User: The target is isoform 3 of biogenesis of lysosome-related organelles complex 1 subunit 5: MEKRGLREMRVLENLKNMIHETNEHTLPKCRDTMRDSLSQVLQRLQAANDSVCRLQQREQERKKIHSDHLVASEKQHMLQWDNFMKEQPNKRAEVDEEHRKAMERLKEQYAEMEKDLAKFSTF

The starting minibinder, 91 residues long, is: SELMRLTREQYRLSGAIDDQKDGLIRKGRNELRRARRLERVASPDDRREARRIIRLVDGDLLPEFRRNARFADRLLGPTDRAIRRAFRRLS

This is the structural model for those sequences.
Amino acid sequence: MEKRGLREMRVLENLKNMIHETNEHTLPKCRDTMRDSLSQVLQRLQAANDSVCRLQQREQERKKIHSDHLVASEKQHMLQWDNFMKEQPNKRAEVDEEHRKAMERLKEQYAEMEKDLAKFSTF
Amino acid sequence: SELMRLTREQYRLSGAIDDQKDGLIRKGRNELRRARRLERVASPDDRREARRIIRLVDGDLLPEFRRNARFADRLLGPTDRAIRRAFRRLS
């Protein structure tokens, strides 16, 4: 076996180990951390939005201000918020699908690397 | 070359996470603007409540988002760099 071929096998073996670590630990840990963090903060941000909407309504009642601009602005905000909240499950599904694709491609690359290692190991 | 494609797919996953995070940060900043207006114009009791919301979002929620995004970068970045370095050794 040529010295260059042995070095390439060692580099491929190290890449295999790094891909294993990524698949088994790093990507799942990253996904779970971000999922838990985003879900928690989304709920707290919803509570903050509810509080601001209550304060806005009380201020309008206190000053007896019913201008079309203020009413339209609040209605626009509520529509944008509703659309934002409806989009969050789809964005989560997009992240999960990109993770699935990445894991699938890593599995395919791992199998190709095994074939390459087998070629260097024969003879 | 195939491993460089896998590195790019890992980057796209990180990008999808960042897009969701950026959306949340934009909405949080909008809530801050609305609460800060109320802090200026509302009754004394409602000003106190608006101040509490500002502290929650600006002092807690947004920094937490940013810290968690940096944590994800710390986990993925070194692996990505190590994979790219190993690829250069092969060529």

Where do they meet?

Advisor: The binder's two helices lie along a helical stretch of the target that mixes hydrophobic residues such as Leu38 and Leu45 with charged ones such as Arg44 and Arg58. The first helix also reaches target residues from Glu74 to Gln109. All structures and outcomes here are computed predictions, plausible but untested.

User: Binder Arg34 touches target Val52, Glu74 and His77, and binder Leu75 rests on target Lys29 and Cys30. Verdict on Arg34Val with Leu75Tyr?

Advisor: Detrimental, by prediction. This candidate has no reliable modelled placement, so contacts cannot explain it, though valine could not keep arginine's salt bridge. The starting design remains the parent, the best so far, on which the next swaps are made.

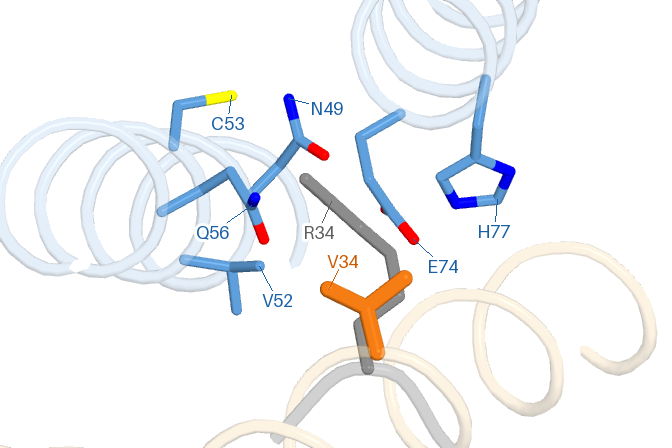
Arg34Val near target Val52, Glu74 and His77, with the old side chain gray, the new one orange and target residues blue. Throughout, dashed lines are the polar contacts of just the one model drawn; the text counts only contacts that most of the models share.

User: Binder Glu31, in the first helix, touches target Asn49 and hydrogen-bonds to target His77. Does Glu31Ile outperform the parent?

Advisor: Yes, by a large predicted margin, and it becomes the parent. Isoleucine still meets target Asn49, and binder Arg34 gains a hydrogen bond to target Gln56. A hydrophobic side chain probably settles against this helix more readily than a charge that must shed water.

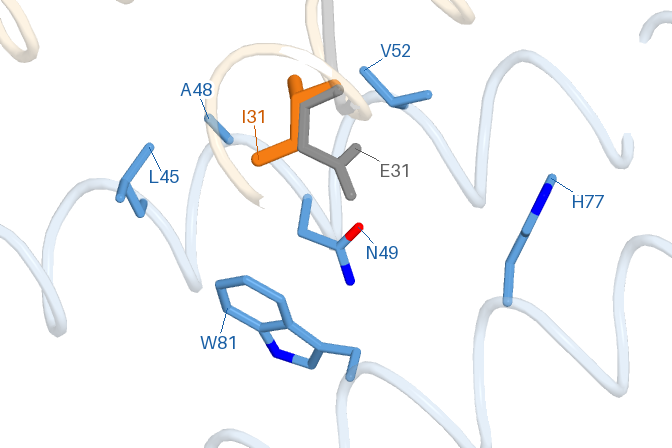
Glu31Ile beside target Leu45, Ala48, Asn49 and His77.

User: Binder Val41 meets target Glu59 and Arg62, while binder Asp46 touches target Leu55 and pairs with target Arg58. What's the verdict on Val41Asp with Asp46Thr?

Advisor: Neutral. Predicted binding is unchanged, so the parent stays. The new aspartate finds no lasting partner, but threonine hydrogen-bonds to target Arg58 and Glu59. Gains and losses around the binder's turn may cancel.

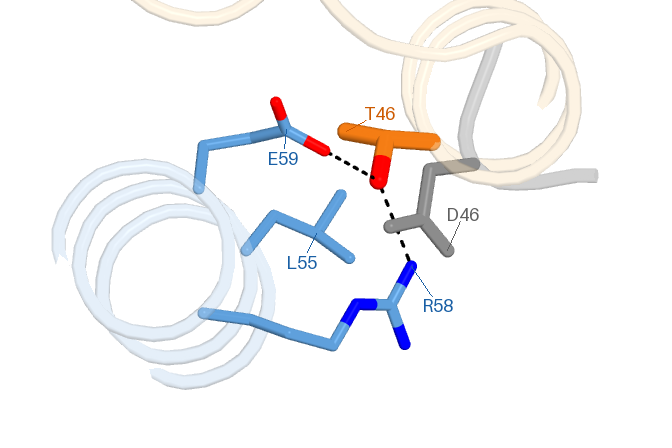
Asp46Thr with target Leu55, Arg58 and Glu59.

User: In the parent's first helix, Leu13 lies against target Glu98 and His99, and Leu24 against target Val41, Leu42 and Leu45. Would Leu13Gln with Leu24Arg tighten or loosen the grip?

Advisor: Tighten it, the prediction says, and both carry forward. Glutamine touches target Leu27 and hydrogen-bonds to target Arg31, while arginine lies on target Leu38 and Leu42. The first helix trades contacts around target Arg105 for others at target Lys16, Ile19 and Asn23. That change of partners may explain the gain, which neither swap can claim alone.

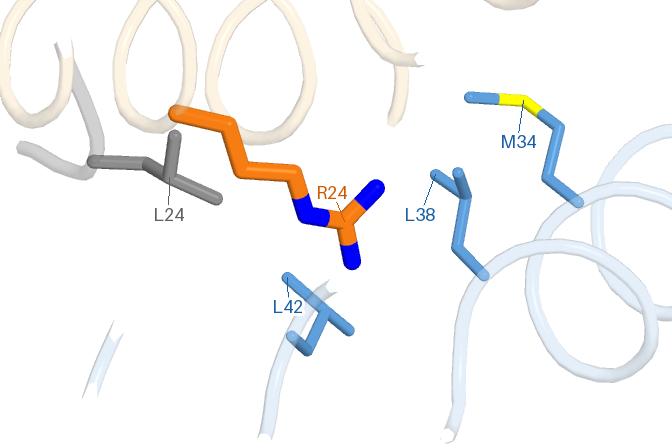
Leu24Arg near target Met34, Leu38 and Leu42, with the old binder laid onto the new pose.

User: Binder Gln10 touches target Ile19 and Asn23, and binder Phe65 covers target Leu38, Val41, Leu42 and Leu45. Is the Gln10Phe, Phe65Leu candidate a stronger binder than the parent, or a weaker one?

Advisor: A stronger one, as modelled, and the new parent. Phenylalanine meets target Thr22 and Leu27, keeping a backbone hydrogen bond to target Asn23. The smaller leucine retains target Leu38 and Val41. The new ring may help seat the first helix, though either swap could contribute.

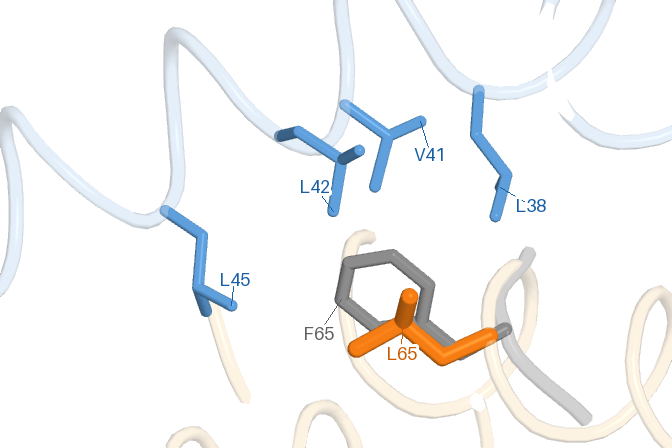
Phe65Leu facing target Leu38, Val41, Leu42 and Leu45.

User: Binder Ile17 sits against target Cys30, Arg31 and Met34, and binder Ala82 grazes target Leu15 and Met18. Suppose Ile17Lys and Ala82Phe are introduced. What happens?

Advisor: Binding is predicted to weaken, so both are dropped. Phenylalanine makes fuller contact with target Leu15 and Met18, while lysine lies on target Leu27 and Arg31. Binder Phe71 loses target Cys30 and Met34. A positive charge beside arginine could be the cost, but so could the added bulk.

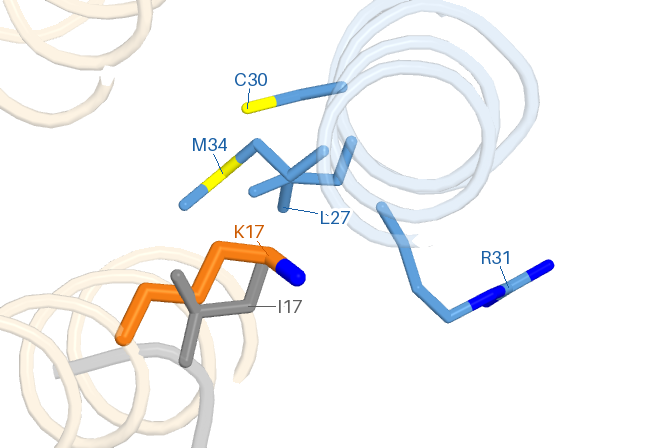
Ile17Lys among target Leu27, Cys30, Arg31 and Met34.

User: On the binder's second helix, Arg52 skims target Ser51, and Asn68 touches target Met34 and Leu38 and hydrogen-bonds to target Ser37. Verdict on Arg52Glu with Asn68Phe?

Advisor: Neutral in the prediction, and neither is kept. Glutamate has no stable contact. The ring adds target Cys30 and Thr33 but gives up the hydrogen bond, and binder Phe71 and Ala72 lose target Met34, suggesting an even trade.

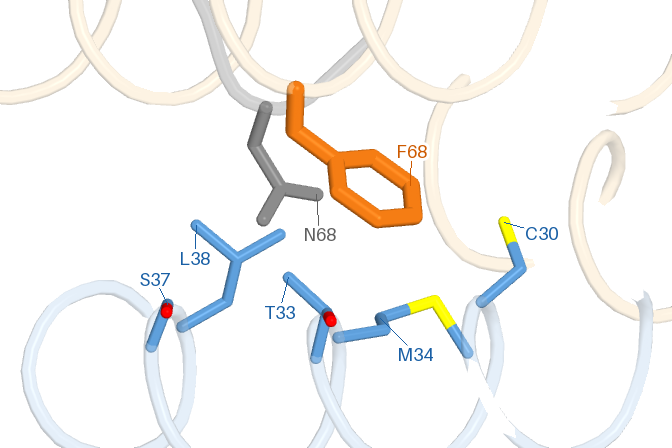
Asn68Phe with target Cys30, Thr33, Met34, Ser37 and Leu38.

User: Binder Arg37 has no regular partner, and binder Val41 touches target Glu59, its backbone bonding to target Arg62. Does Arg37Ala with Val41Ile outperform the parent?

Advisor: No, they are predicted to perform alike, and the parent stands. Alanine stays unengaged, and isoleucine keeps target Glu59 without the backbone bond. This end of the first helix seems tolerant.

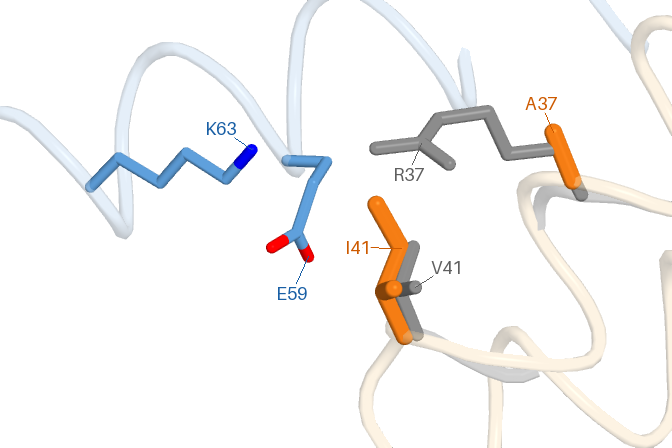
Val41Ile and Arg37Ala near target Glu59 and Lys63.

User: Binder Ser14 only brushes target Leu27, as binder Gly28 does target Leu45. What's the verdict on Ser14Thr with Gly28Ala?

Advisor: Neutral, with computed binding unchanged and neither swap retained. Both contacts remain faint, so an extra methyl group at each apparently adds little packing.

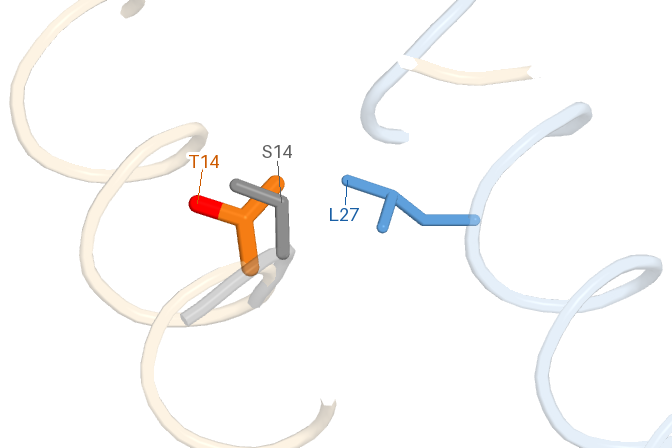
Ser14Thr beside target Leu27.

User: Binder Lys27 lies on target Leu45 and Asn49 and hydrogen-bonds to target Gln46. Binder Leu75 meets target Thr26 and Cys30. Would Lys27Phe with Leu75Glu tighten or loosen the grip?

Advisor: Neither, by prediction, so the parent stays. The ring keeps lysine's packing without its hydrogen bond, and glutamate hardly reaches leucine's partners. The lost interactions probably carry little weight.

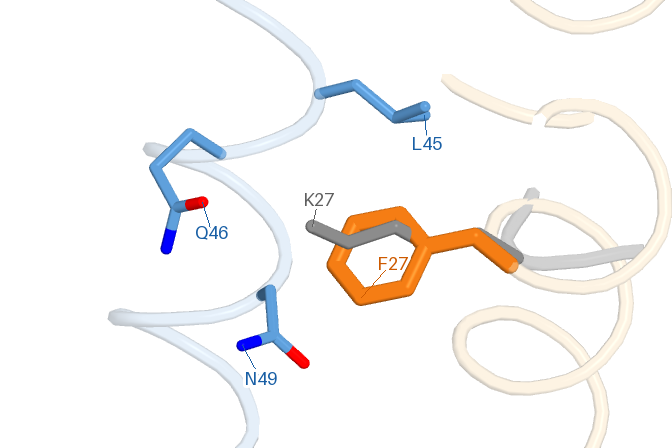
Lys27Phe with target Leu45, Gln46 and Asn49.

User: Binder Leu61, midway along the second helix, rests on target Val41, Arg44 and Leu45. Which better describes the Leu61Arg candidate, stronger or weaker?

Advisor: Weaker, as modelled, and it is set aside. The arginine loses target Leu45 and brings its charge close to target Arg44, whose salt bridge with binder Asp60 disappears. Repulsion between like charges is the likely cause.

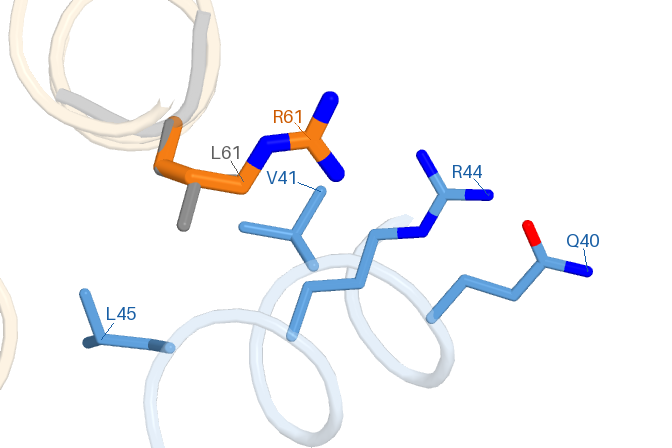
Leu61Arg facing target Val41, Arg44 and Leu45.

User: Binder Lys21 just reaches target Met34, and binder Arg24 touches target Leu42. Suppose Lys21Ile and Arg24Leu go in. What happens to binding?

Advisor: It is expected to improve, and this candidate becomes the parent. Isoleucine meets target Met34 and Leu38, and the restored leucine spans target Leu38, Leu42 and Leu45. Hydrophobic side chains a helical turn apart plausibly suit this greasy strip better than charged ones. The earlier gain with Leu24Arg therefore need not reflect a preference for arginine.

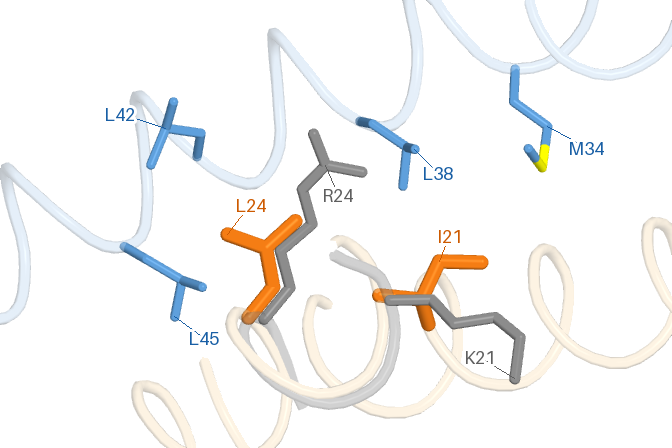
Arg24Leu and Lys21Ile along target Met34, Leu38, Leu42 and Leu45.

User: Binder Ile17 now touches target Arg31, and binder Gln20 touches target Leu38. Verdict on Ile17Val with Gln20Tyr?

Advisor: Neutral, as computed, and neither carries forward. Valine only skims target Leu27, Arg31 and Met34, while tyrosine keeps target Leu38. The larger ring finds no new partner, which may be why little changes.

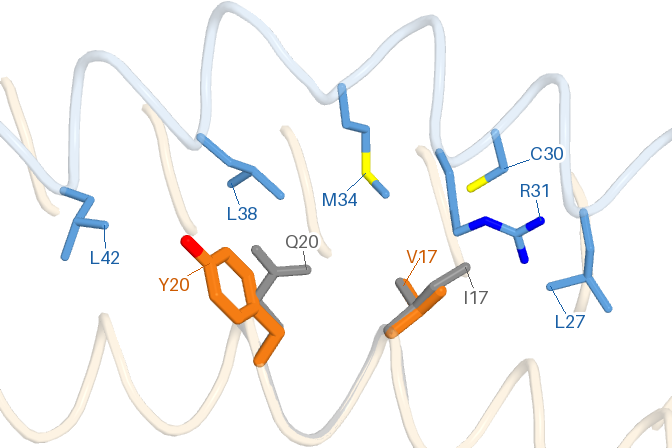
Ile17Val and Gln20Tyr near target Leu27, Arg31, Met34 and Leu38.

User: Binder Ile21 meets target Met34 and Leu38, while binder Glu64 touches target Val41 and hydrogen-bonds to target Ser37. Does Ile21Leu with Glu64Gln outperform the parent?

Advisor: No, predicted binding is similar, and the parent holds. Leucine keeps target Leu38, and glutamine keeps target Val41 without the hydrogen bond. Preserving that packing may be enough.

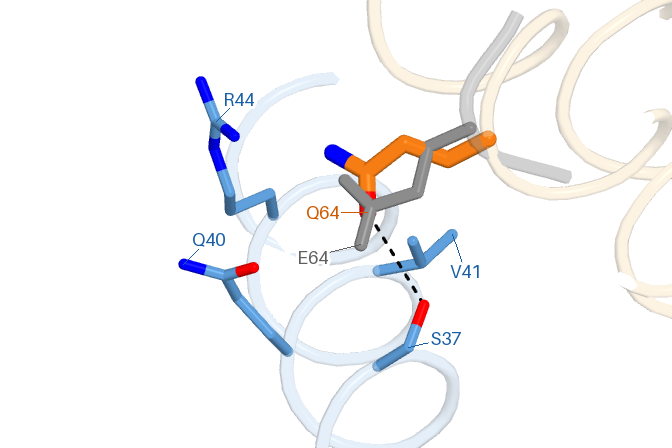
Glu64Gln with target Ser37, Val41 and Arg44.

User: Binder Asn68 still contacts target Met34, Ser37 and Leu38, and binder Leu75 touches target Cys30. What's the verdict on Asn68Arg with Leu75Met?

Advisor: Neutral for modelled binding, so both are left out. Arginine loses the bond to target Ser37 but keeps the other contacts, probably through its long hydrocarbon stem. Methionine shifts to target Thr26.

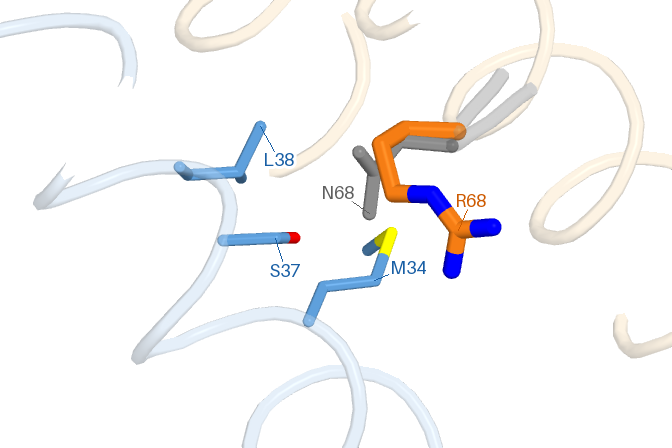
Asn68Arg beside target Met34, Ser37 and Leu38.

User: Binder Gln13 touches target Leu27 and hydrogen-bonds to target Arg31, and binder Leu65 rests on target Val41. Would Gln13Asn with Leu65Ile tighten or loosen the grip?

Advisor: Neither is expected, and the parent is unchanged. Both keep their packing partners, but the shorter asparagine loses the hydrogen bond, suggesting that bond is dispensable.

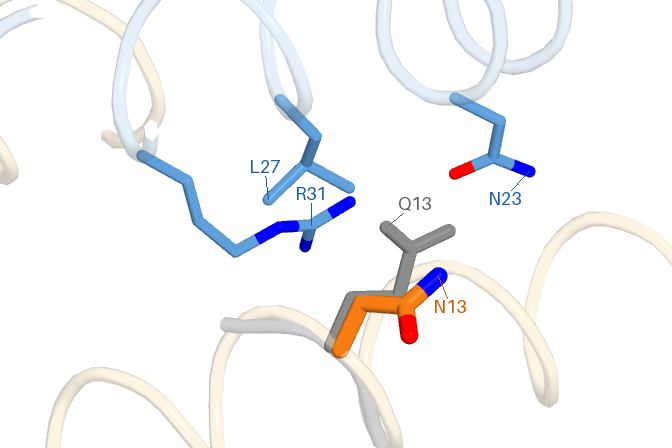
Gln13Asn near target Asn23, Leu27 and Arg31.

User: Binder Lys27 now only grazes target Leu45. Does Lys27Leu make a stronger binder or a weaker one?

Advisor: Neither; it is predicted to bind equivalently and is not kept. Leucine settles onto target Leu45, while binder Thr79 loses target Met18. Other binder residues already cover target Leu45, so another may add little.

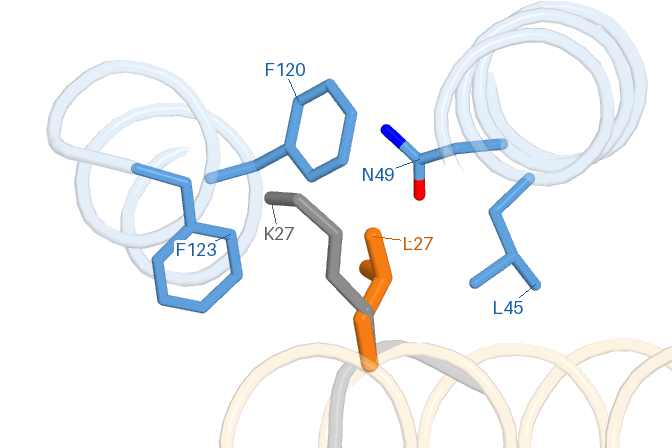
Lys27Leu with target Leu45, Asn49, Phe120 and Phe123, the old binder overlaid on the new pose.

User: Binder Leu24 spans target Leu38, Leu42 and Leu45, and binder Ile53 meets target Ser51 and Val52. Suppose Leu24Ile and Ile53Ala are introduced. What follows?

Advisor: Little predicted change, so the parent stays. Isoleucine keeps only target Leu42, and alanine scarcely reaches target Val52. Binder Glu49 gains a hydrogen bond to target Ser51, but the contacts don't clearly explain why thinner packing is tolerated.

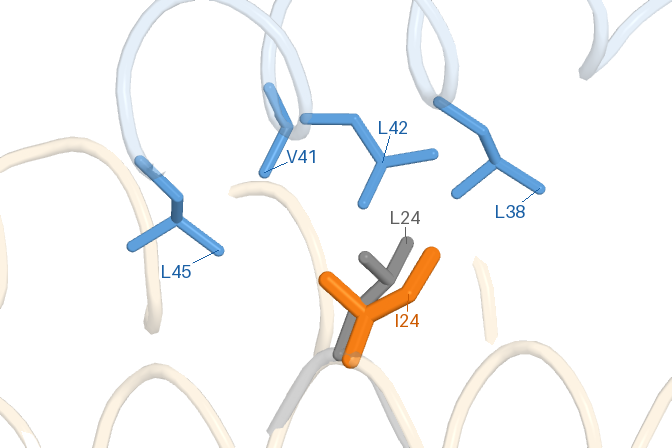
Leu24Ile facing target Leu38, Val41, Leu42 and Leu45.

User: Binder Leu61 lies on target Val41, Arg44 and Leu45, and binder Ala86 brushes target Leu15. Verdict on Leu61Ala with Ala86Ser?

Advisor: Neutral, by prediction, and neither is adopted. Alanine keeps target Leu45, serine stays marginal, and binder Glu64 gains a salt bridge to target Arg44. This suggests that Leu61Arg suffers more from its charge than from the loss of leucine.

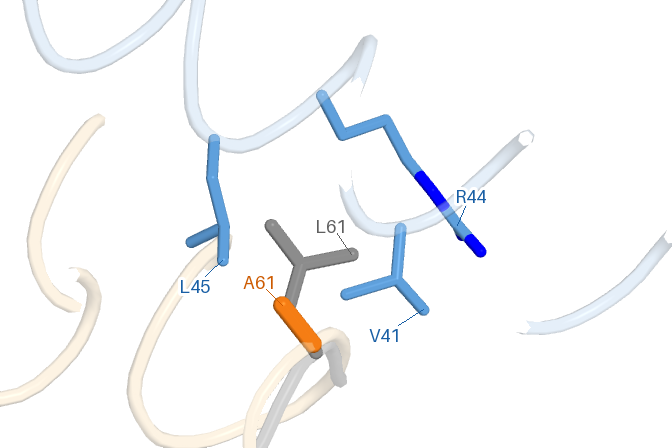
Leu61Ala with target Val41, Arg44 and Leu45.

User: Which design is best overall?

Advisor: The candidate made with Lys21Ile and Arg24Leu: SELMRLTREFYRQSGAIDDQIDGLIRKGRNILRRARRLERVASPDDRREARRIIRLVDGDLLPELRRNARFADRLLGPTDRAIRRAFRRLS

It differs from the start by Gln10Phe, Leu13Gln, Lys21Ile, Glu31Ile and Phe65Leu. Its predicted binding is far better, and its interface is confidently modelled.

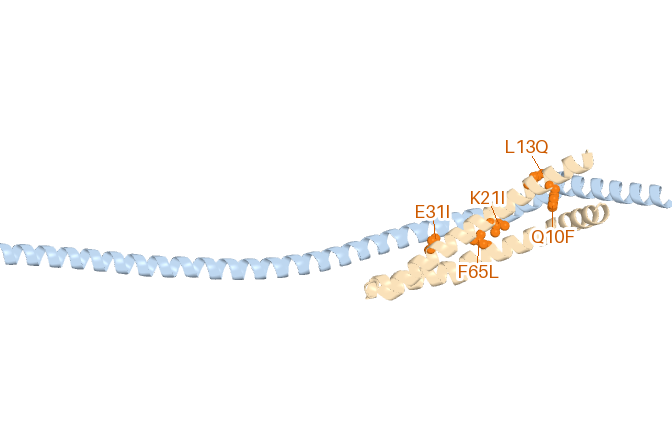
The final complex, with the target pale blue, the binder pale orange and side chains that differ from the start as orange spheres.

User: What does this target want from a binder?

Advisor: The predictions favor hydrophobic side chains along the target's helical face. The clearest case is binder Ile31, against target Leu45, Ala48 and Asn49. Paired swaps support binder Phe10 and Gln13 by target Leu27, binder Ile21 and Leu24 on the strip from target Met34 to Leu45, and binder Leu65 on target Val41. Around this core, binder Arg34 hydrogen-bonds to target Asn49 and Gln56, and binder Asp46 and Asp60 pair with target Arg58 and Arg44, respectively.

The predictions disfavor positive charge at binder position 61, beside target Arg44. They also disfavor Ile17Lys with Ala82Phe, and Arg34Val with Leu75Tyr, though blame within each pair is unresolved. Extra bulk at binder positions 14, 20, 28 and 68 brings no computed gain in the combinations tried.